How does a binder grip a surface that is greasy in one place and charged right beside it? On acylphosphatase from Bacillus pumilus, the site pairs a loop bearing proline and phenylalanine with helices that mix aromatic, polar and charged side chains. Burying the nonpolar groups can pay, but taking water from the polar ones has a cost.

Target sequence: MIHYHAIITGRVQGVGFRYFVQGEAVNRGMKGWVRNTDEGHVELKVEGEQQEVLDFLKTVRKGSPFSKVTDMQMEQLPEFAHYQDFRIKG

Starting nanobody (VHH): DVQLVESGGGLVQAGGSLRLSCAASGFTFSNDQMYWGRQAPGKGREWVSFINPKGNITAYASSVKGRFTISRDNAKNTLYLQMNNLKPEDTALYYCAKDNYKTDDDDGFSWGQGTQVTVSS

The predicted pose of the binder on its target:
């Protein structure tokens, strides 16, 4: 089990990106959340099995058909939040 | 080979309805998230709608929310877009799309060729 925080930069708001992220997380059994930031970015936190989390983050970096991910800042978190689902915040 | 083939477009008066279909082959349709997008003349591509593999999570661009409904029939490998209360600004080439999740390849998406929707006043 690992826990990650990520900030995704690019054309990522208003293009269905948060729903893309939620769908990928649910398909892989990931828990956490995703939201739009006021700066025009997408922020997420995710917990799950190590290989699935890493594959999930790689998929998010590729983006969705109508998005353009230009950068992704990632940080592994030392403590678990024990999320019960993966939801869109805001 | 992934194939996405749209149909159901046409000429319709404002306030009318159309139902678009996207026939899918060459992949396991029930495993993939699907998207509708559109492109008006002289404009970039615009996201319209999203549906997850099971069909129980859907989302819409604000310009179409409340008027359009995305759905899927996984037994028929077909994606649908029901468009109600159509407006002239909905005039566009409509196409379906999917992510390709299998590899680290730079080609991450598949696109249909599209079906034209023209809404007259």
């Amino acid at each position: 089990m690992i826990h990650y925080h990520a900030i995704i930069t690019g054309r990522v708001q208003g293009v269905g990106f948060r729903y893309f992220v939620q769908g990928e997380a649910v398909n892989r059994g990931m828990k956490g959340w995703v939201r739009n930031t006021d700066e025009g970015h997408v922020e997420l936190k995710v917990e799950g099995e190590q290989q699935e989390v890493l594959d999930f983050l790689k998929t998010v970096r590729k983006g969705s058909p109508f998005s353009k991910v230009t950068d992704m800042q990632m940080e592994q978190l030392p403590e678990f939040a024990h999320y019960q689902d993966f939801r869109i915040k805001g | 080979d992934v194939q996405l083939v749209e149909s159901g477009g046409g000429l319709v008066q404002a306030g009318g309805s159309l139902r678009l279909s996207c026939a899918a082959s060459g992949f396991t349709f029930s495993n993939d998230q699907m998207y509708w997008g559109r492109q008006a003349p002289g404009k970039g591509r615009e996201w319209v709608s999203f549906i997850n593999p099971k069909g129980n999570i859907t989302a819409y661009a604000s310009s179409v929310k409340g008027r359009f409904t995305i759905s899927r029939d996984n037994a028929k490998n077909t994606l649908y877009l029901q468009m109600n209360n159509l407006k002239p600004e909905d005039t566009a080439l409509y196409y379906c799309a999917k992510d390709n999740y299998k590899t680290d390849d730079d080609d991450g998406f598949s696109w249909g060729q599209g079906t034209q929707v023209t809404v007259s006043s």

Every structure and outcome here is computed, not measured. Residues are numbered sequentially along each chain, without an antibody scheme. Each trial edits the template, meaning the best binder so far. At the start, binder Y35, F109 and W111 gather around target P65, W47 touches target F66, and F50 rests against target Y19.

Trial 1. Could D99->L boost the binder's affinity for the target?

Result: Yes, a large gain is predicted. In CDR3, D99 holds a negative charge near target E24, also negative. Leucine instead packs against target F20 and K62, so it probably helps by both ending a repulsion and burying nonpolar surface. L99 joins the template.

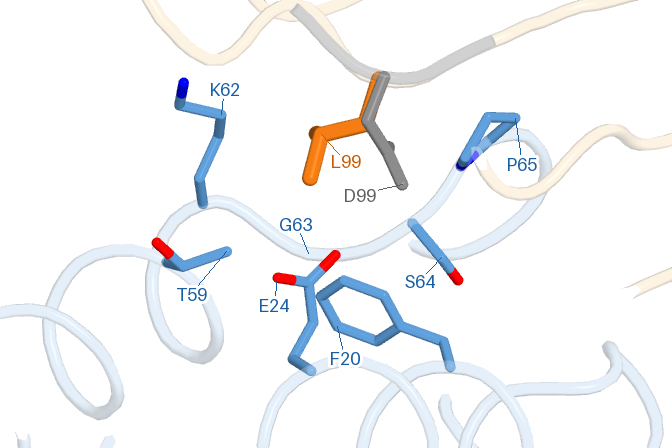
D99->L, with the old side chain gray, the new one orange, and target residues including F20, E24 and K62 blue. The close-ups each come from a single predicted structure, whose polar contacts are dashed; the description keeps to bonds found in a majority of the models.

Trial 2. Does F109->M weaken the interaction with the target?

Result: Yes, the modelled interaction weakens. F109 in CDR3 lies across target G63, S64 and P65, whereas methionine misses G63. A flat ring seems to cover this loop better than a flexible chain. F109 stays.

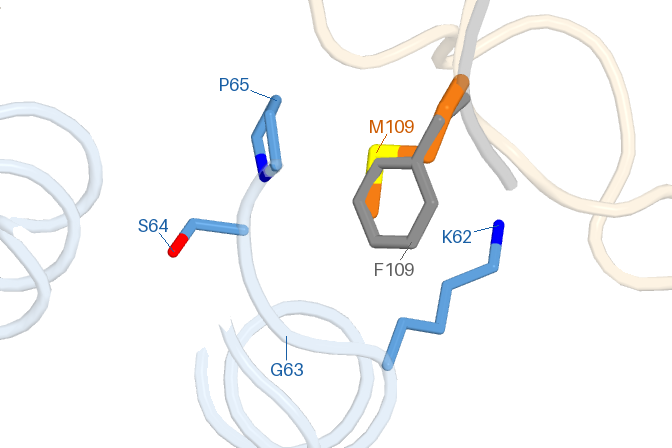
F109->M beside target K62, G63, S64 and P65.

Trial 3. Is binding diminished in the N100->D variant?

Result: Yes, predicted binding is greatly diminished. N100 in CDR3 makes a backbone hydrogen bond to target K62, while aspartate has no lasting contact. Since the bond involves backbone, the side chain may matter through the loop's shape. The edit is dropped.

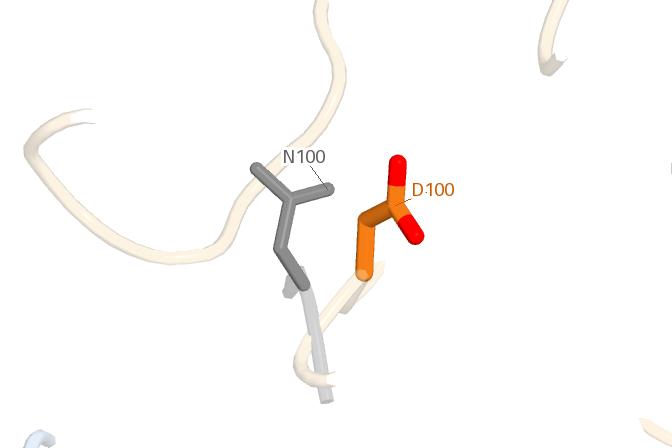
N100->D, with no target residue near enough to draw.

Trial 4. N100->W: keep or toss, binding-wise?

Result: Toss; computed binding worsens sharply. The bond to target K62 goes again, as does the hydrogen bond from binder Y101 to target E24. Two very different replacements now suggest that asparagine helps organize CDR3.

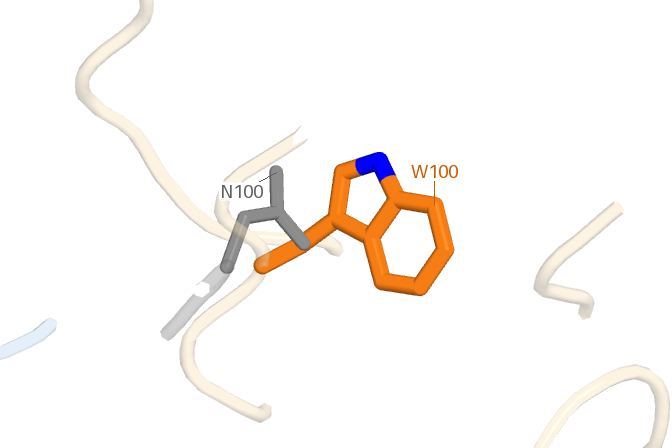
N100->W, with no target residue within drawing range.

Trial 5. Do D106->S and F109->I together raise binding?

Result: They don't; they lower predicted binding. Position 106 has no steady hold on the target either way. I109 touches target P65 but gives up G63 and S64, a plausible cause, though this pair cannot separate the edits. Neither is kept.

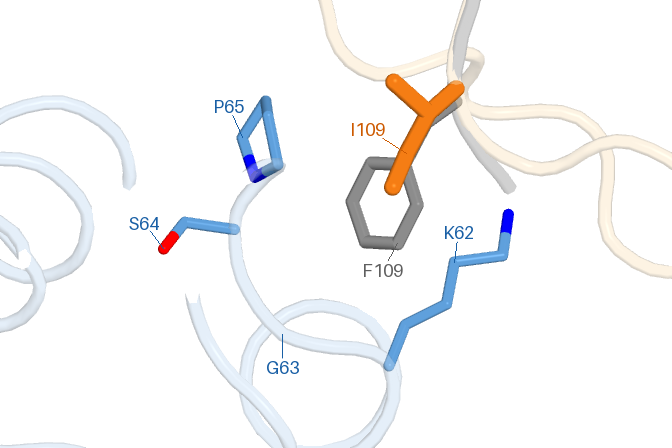
F109->I beside target K62, G63, S64 and P65.

Trial 6. Is the effect of Y101->Q on affinity positive, negative, or null?

Result: Negative, and strongly so in the prediction. Y101 in CDR3 both leans on target E24 and hydrogen bonds to it. Glutamine can also donate hydrogen bonds, yet finds no stable partner, perhaps lacking the ring's reach and rigidity. Y101 stays.

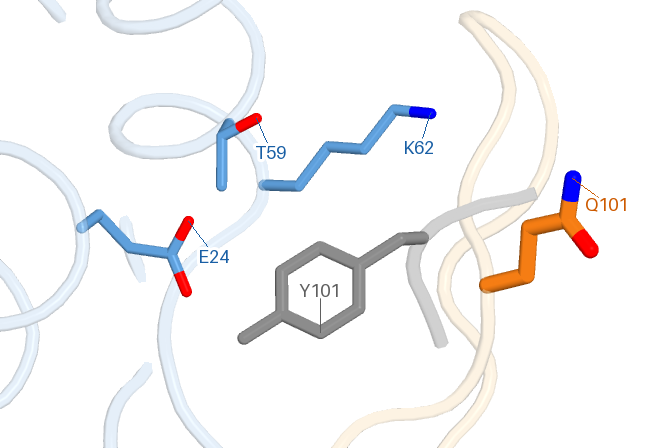
Y101->Q with target E24, T59 and K62.

Trial 7. Could Q33->T boost the binder's affinity?

Result: No, it is expected to reduce binding greatly. Q33 in CDR1 rests on target G23, where the absence of a side chain leaves the helix surface open. Threonine loses that contact, probably because it is too short. The template is unchanged.

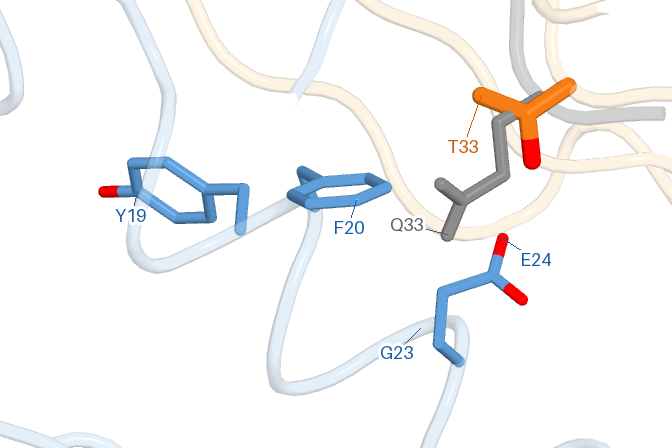
Q33->T with target Y19, F20, G23 and E24.

Trial 8. Do Y35->F and G108->N weaken the interaction?

Result: No, the modelled interaction tightens. Without its hydroxyl, the CDR1 ring at 35 keeps target S64, P65 and F66 and adds F20, a largely nonpolar setting. N108 in CDR3 packs against target K62, which glycine only grazes. Binder Q33 also gains a hydrogen bond to the backbone of target F20. Either edit could be responsible, and both enter the template.

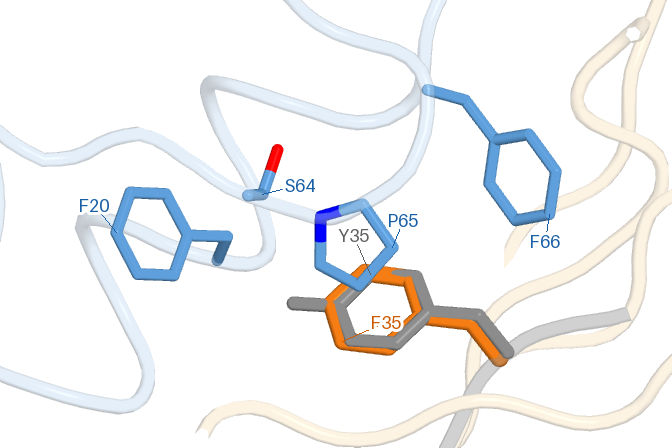
Y35->F among target F20, S64, P65 and F66.

Trial 9. Is binding diminished in the L99->A variant?

Result: Yes, it is predicted to be diminished. Leucine here contacts target F20 and P65, while alanine hardly reaches P65. Binder Y101 also trades target E24 for other neighbors. Being uncharged is apparently not enough at 99; bulk matters too. L99 stays.

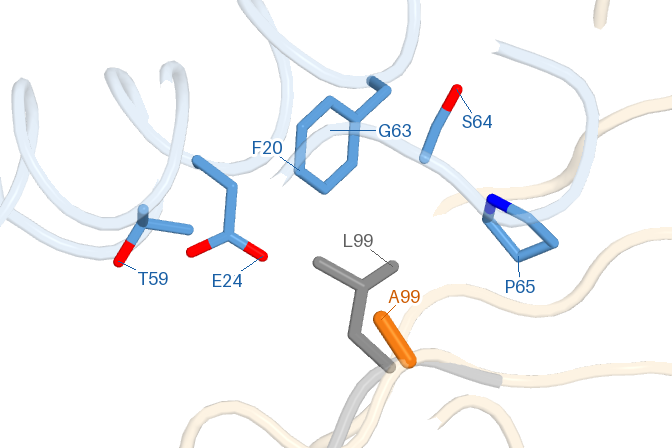
L99->A with target residues including F20, E24 and P65.

Trial 10. L99->F: keep or toss?

Result: Either; computed binding is about the same. Phenylalanine retains target F20 and exchanges P65 for T59 and K62. The position seems to accept a large nonpolar group of either shape. The template retains leucine.

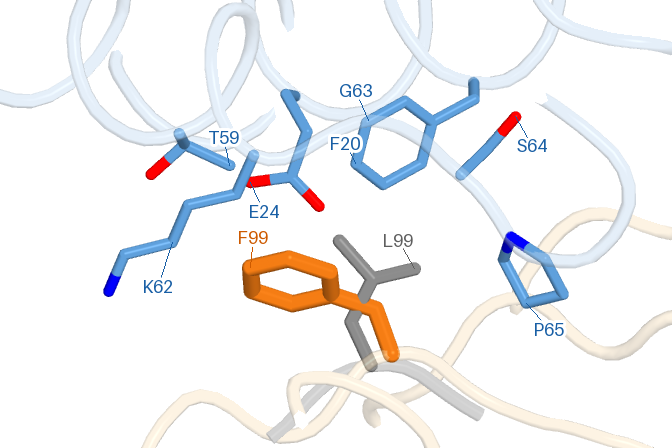
L99->F with target residues including F20, T59, K62 and P65.

Trial 11. Do N31->R and N108->D raise binding?

Result: They don't; predicted binding is flat. N31 in CDR1 only brushes target N27, and arginine settles on nothing. D108 touches target K62 as asparagine does, with no evident reward for the opposite charge, although the edits could offset each other. Neither is adopted.

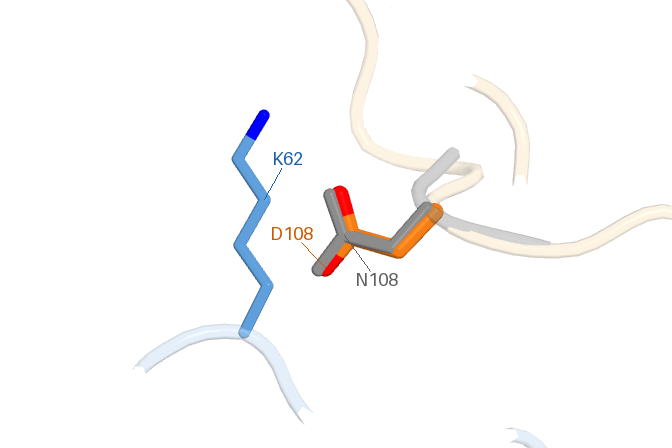
N108->D next to target K62.

Trial 12. Is the effect of Q33->Y on affinity positive, negative, or null?

Result: Negative, with a large predicted loss. Glutamine fits against target F20 and G23 and bonds to the F20 backbone. The tyrosine variant cannot be placed reliably on the target, so crowding by the ring is only a guess. Q33 stays.

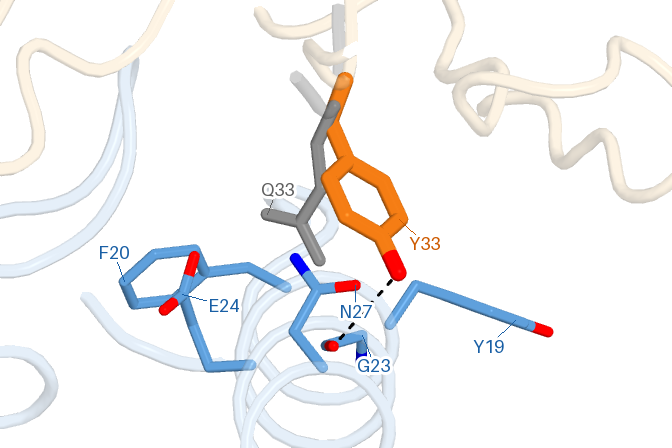
Q33->Y with target residues including F20, G23 and E24.

Trial 13. Could Y101->M boost the binder's affinity?

Result: No, binding is expected to fall steeply. Methionine loses both the packing and the hydrogen bond with target E24. Taken with glutamine, this suggests that a hydroxyl held out on a rigid ring suits that carboxylate. The edit is discarded.

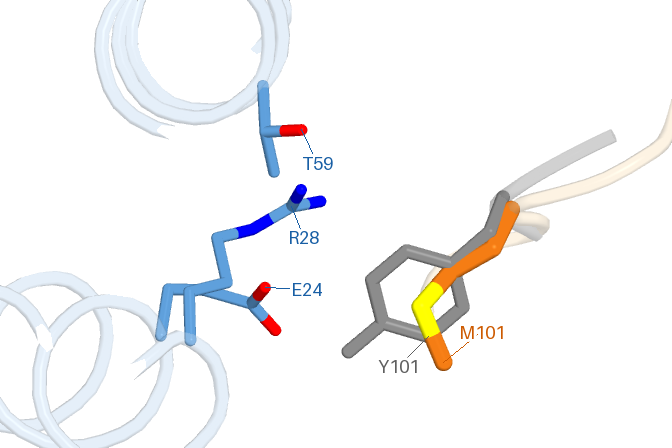
Y101->M with target E24, R28 and T59.

Trial 14. Do F35->V and A97->I weaken the interaction?

Result: Yes, the computed interaction is far weaker. In the template, F35 and the CDR3 residue A97 both meet target P65 and F66. Shrinking one while enlarging the other may spoil that fit, but the variant has no trustworthy pose to show how, or which edit matters. Both are dropped.

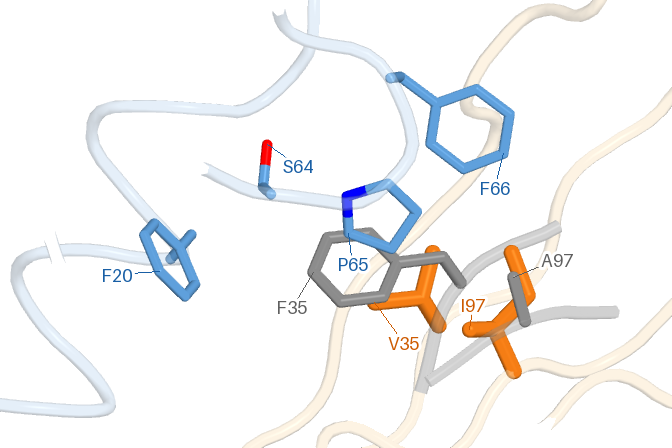
F35->V and A97->I with target F20, S64, P65 and F66.

Trial 15. Is binding diminished in the P53->Q variant?

Result: No; predicted binding is enhanced. P53 in CDR2 scarcely meets target N27, whereas the longer, polar glutamine lies against it. Binder Q33, F50 and I57 gain contacts with target E24, F20 and Q22, respectively. Fuller coverage of this helix seems to outweigh contacts lost at target G14 and P65. Q53 joins the template.

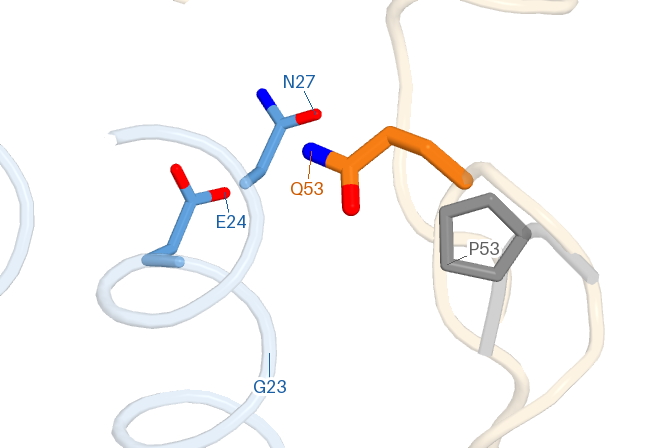
P53->Q with target G23, E24 and N27.

Trial 16. I57->Y with A59->F: keep or toss?

Result: Toss; modelled binding is much worse. In CDR2, I57 sits on target Q22 and V26, and tyrosine leaves both. F59 touches target Y19, which alanine already reaches. Binder Q33 also loses a hydrogen bond to target E24. The added bulk may disturb the fit along the helix, though neither edit is tested alone.

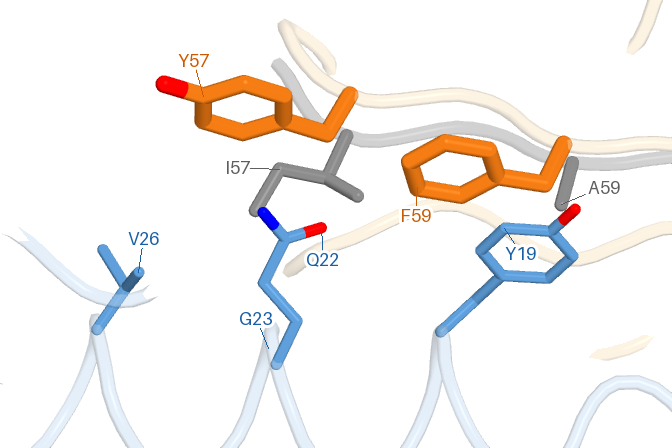
I57->Y and A59->F with target Y19, Q22, G23 and V26.

Trial 17. Do A97->R and Y101->T raise binding?

Result: They don't; predicted binding drops sharply. R97 adds target F66 to its contact with P65, but brings a charge to a nonpolar patch. T101 gives up tyrosine's contacts with target E24 and T59 and its backbone bond to K62. Binder N100 loses its bond too. The losses at 101 echo earlier trials, but both edits may contribute. Neither is kept.

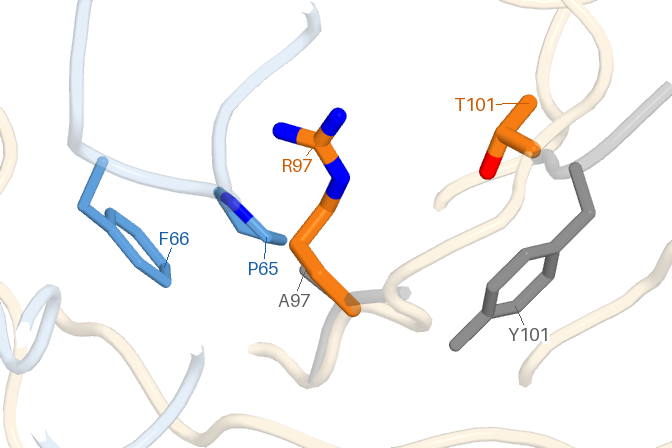
Y101->T and A97->R with target P65 and F66, the old binder overlaid on the new pose.

Trial 18. Is the effect of F109->I alone positive, negative, or null?

Result: Negative for predicted affinity. Isoleucine again keeps only target P65, losing G63 and S64, and binder N108 parts from target K62. This supports the reading of trial 5: the branched chain seems unable to replace the ring's broad face. F109 stays.

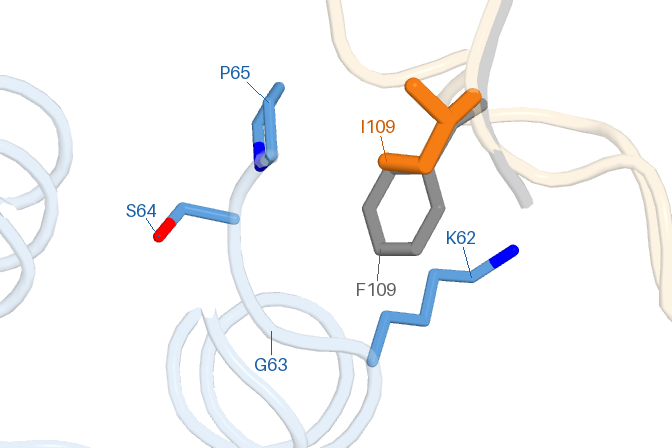
F109->I against target K62, G63, S64 and P65.

Trial 19. Could Q33->T with A97->L boost the binder's affinity?

Result: No, a large reduction is predicted. T33 still hydrogen bonds to target E24 but loses G23 and the F20 backbone. L97 adds target F66, yet binder F35 and F109 lose part of their hold on that loop, perhaps pushed away. Q33->T is already unfavorable alone in trial 7, so leucine's share is uncertain. Both are dropped.

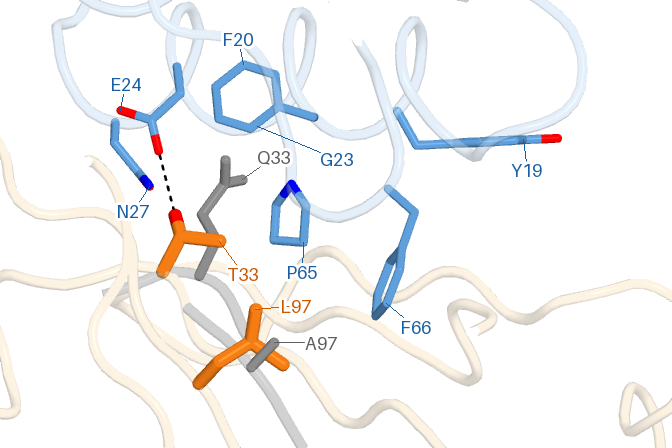
Q33->T and A97->L with target residues including F20, G23, E24, P65 and F66.

The best design is the template from trial 15, carrying Y35->F, P53->Q, D99->L and G108->N. It is predicted to bind far better than the start, and its interface is modelled with confidence.

Final sequence: DVQLVESGGGLVQAGGSLRLSCAASGFTFSNDQMFWGRQAPGKGREWVSFINQKGNITAYASSVKGRFTISRDNAKNTLYLQMNNLKPEDTALYYCAKLNYKTDDDDNFSWGQGTQVTVSS

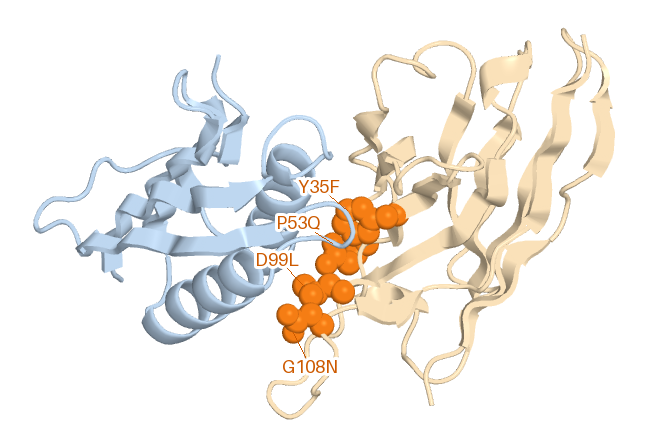
The final complex, with the target pale blue, the binder pale orange, and side chains that differ from the start as orange spheres.

What does this target want from a binder? The predictions favor nonpolar cover over target F20 and the loop from G63 to F66. That means leucine or phenylalanine at binder position 99 and aromatic rings at 35 and 109, with framework R45, W47, Y95 and W111 surrounding target F66.

Along the helices, they favor polar groups with enough reach: binder Q33 bonding to target E24 and the F20 backbone, Y101 bonding to target E24, and Q53 meeting target N27. Binder N100 appears to support the backbone bond to target K62, while I57 covers target Q22 and V26.

They disfavor an acid or a very small side chain at 99, methionine or isoleucine at 109, and every replacement tried for Q33, N100 and Y101. Larger residues at 57, 59 and 97 and valine at 35 also look best avoided, though that evidence comes only from paired edits.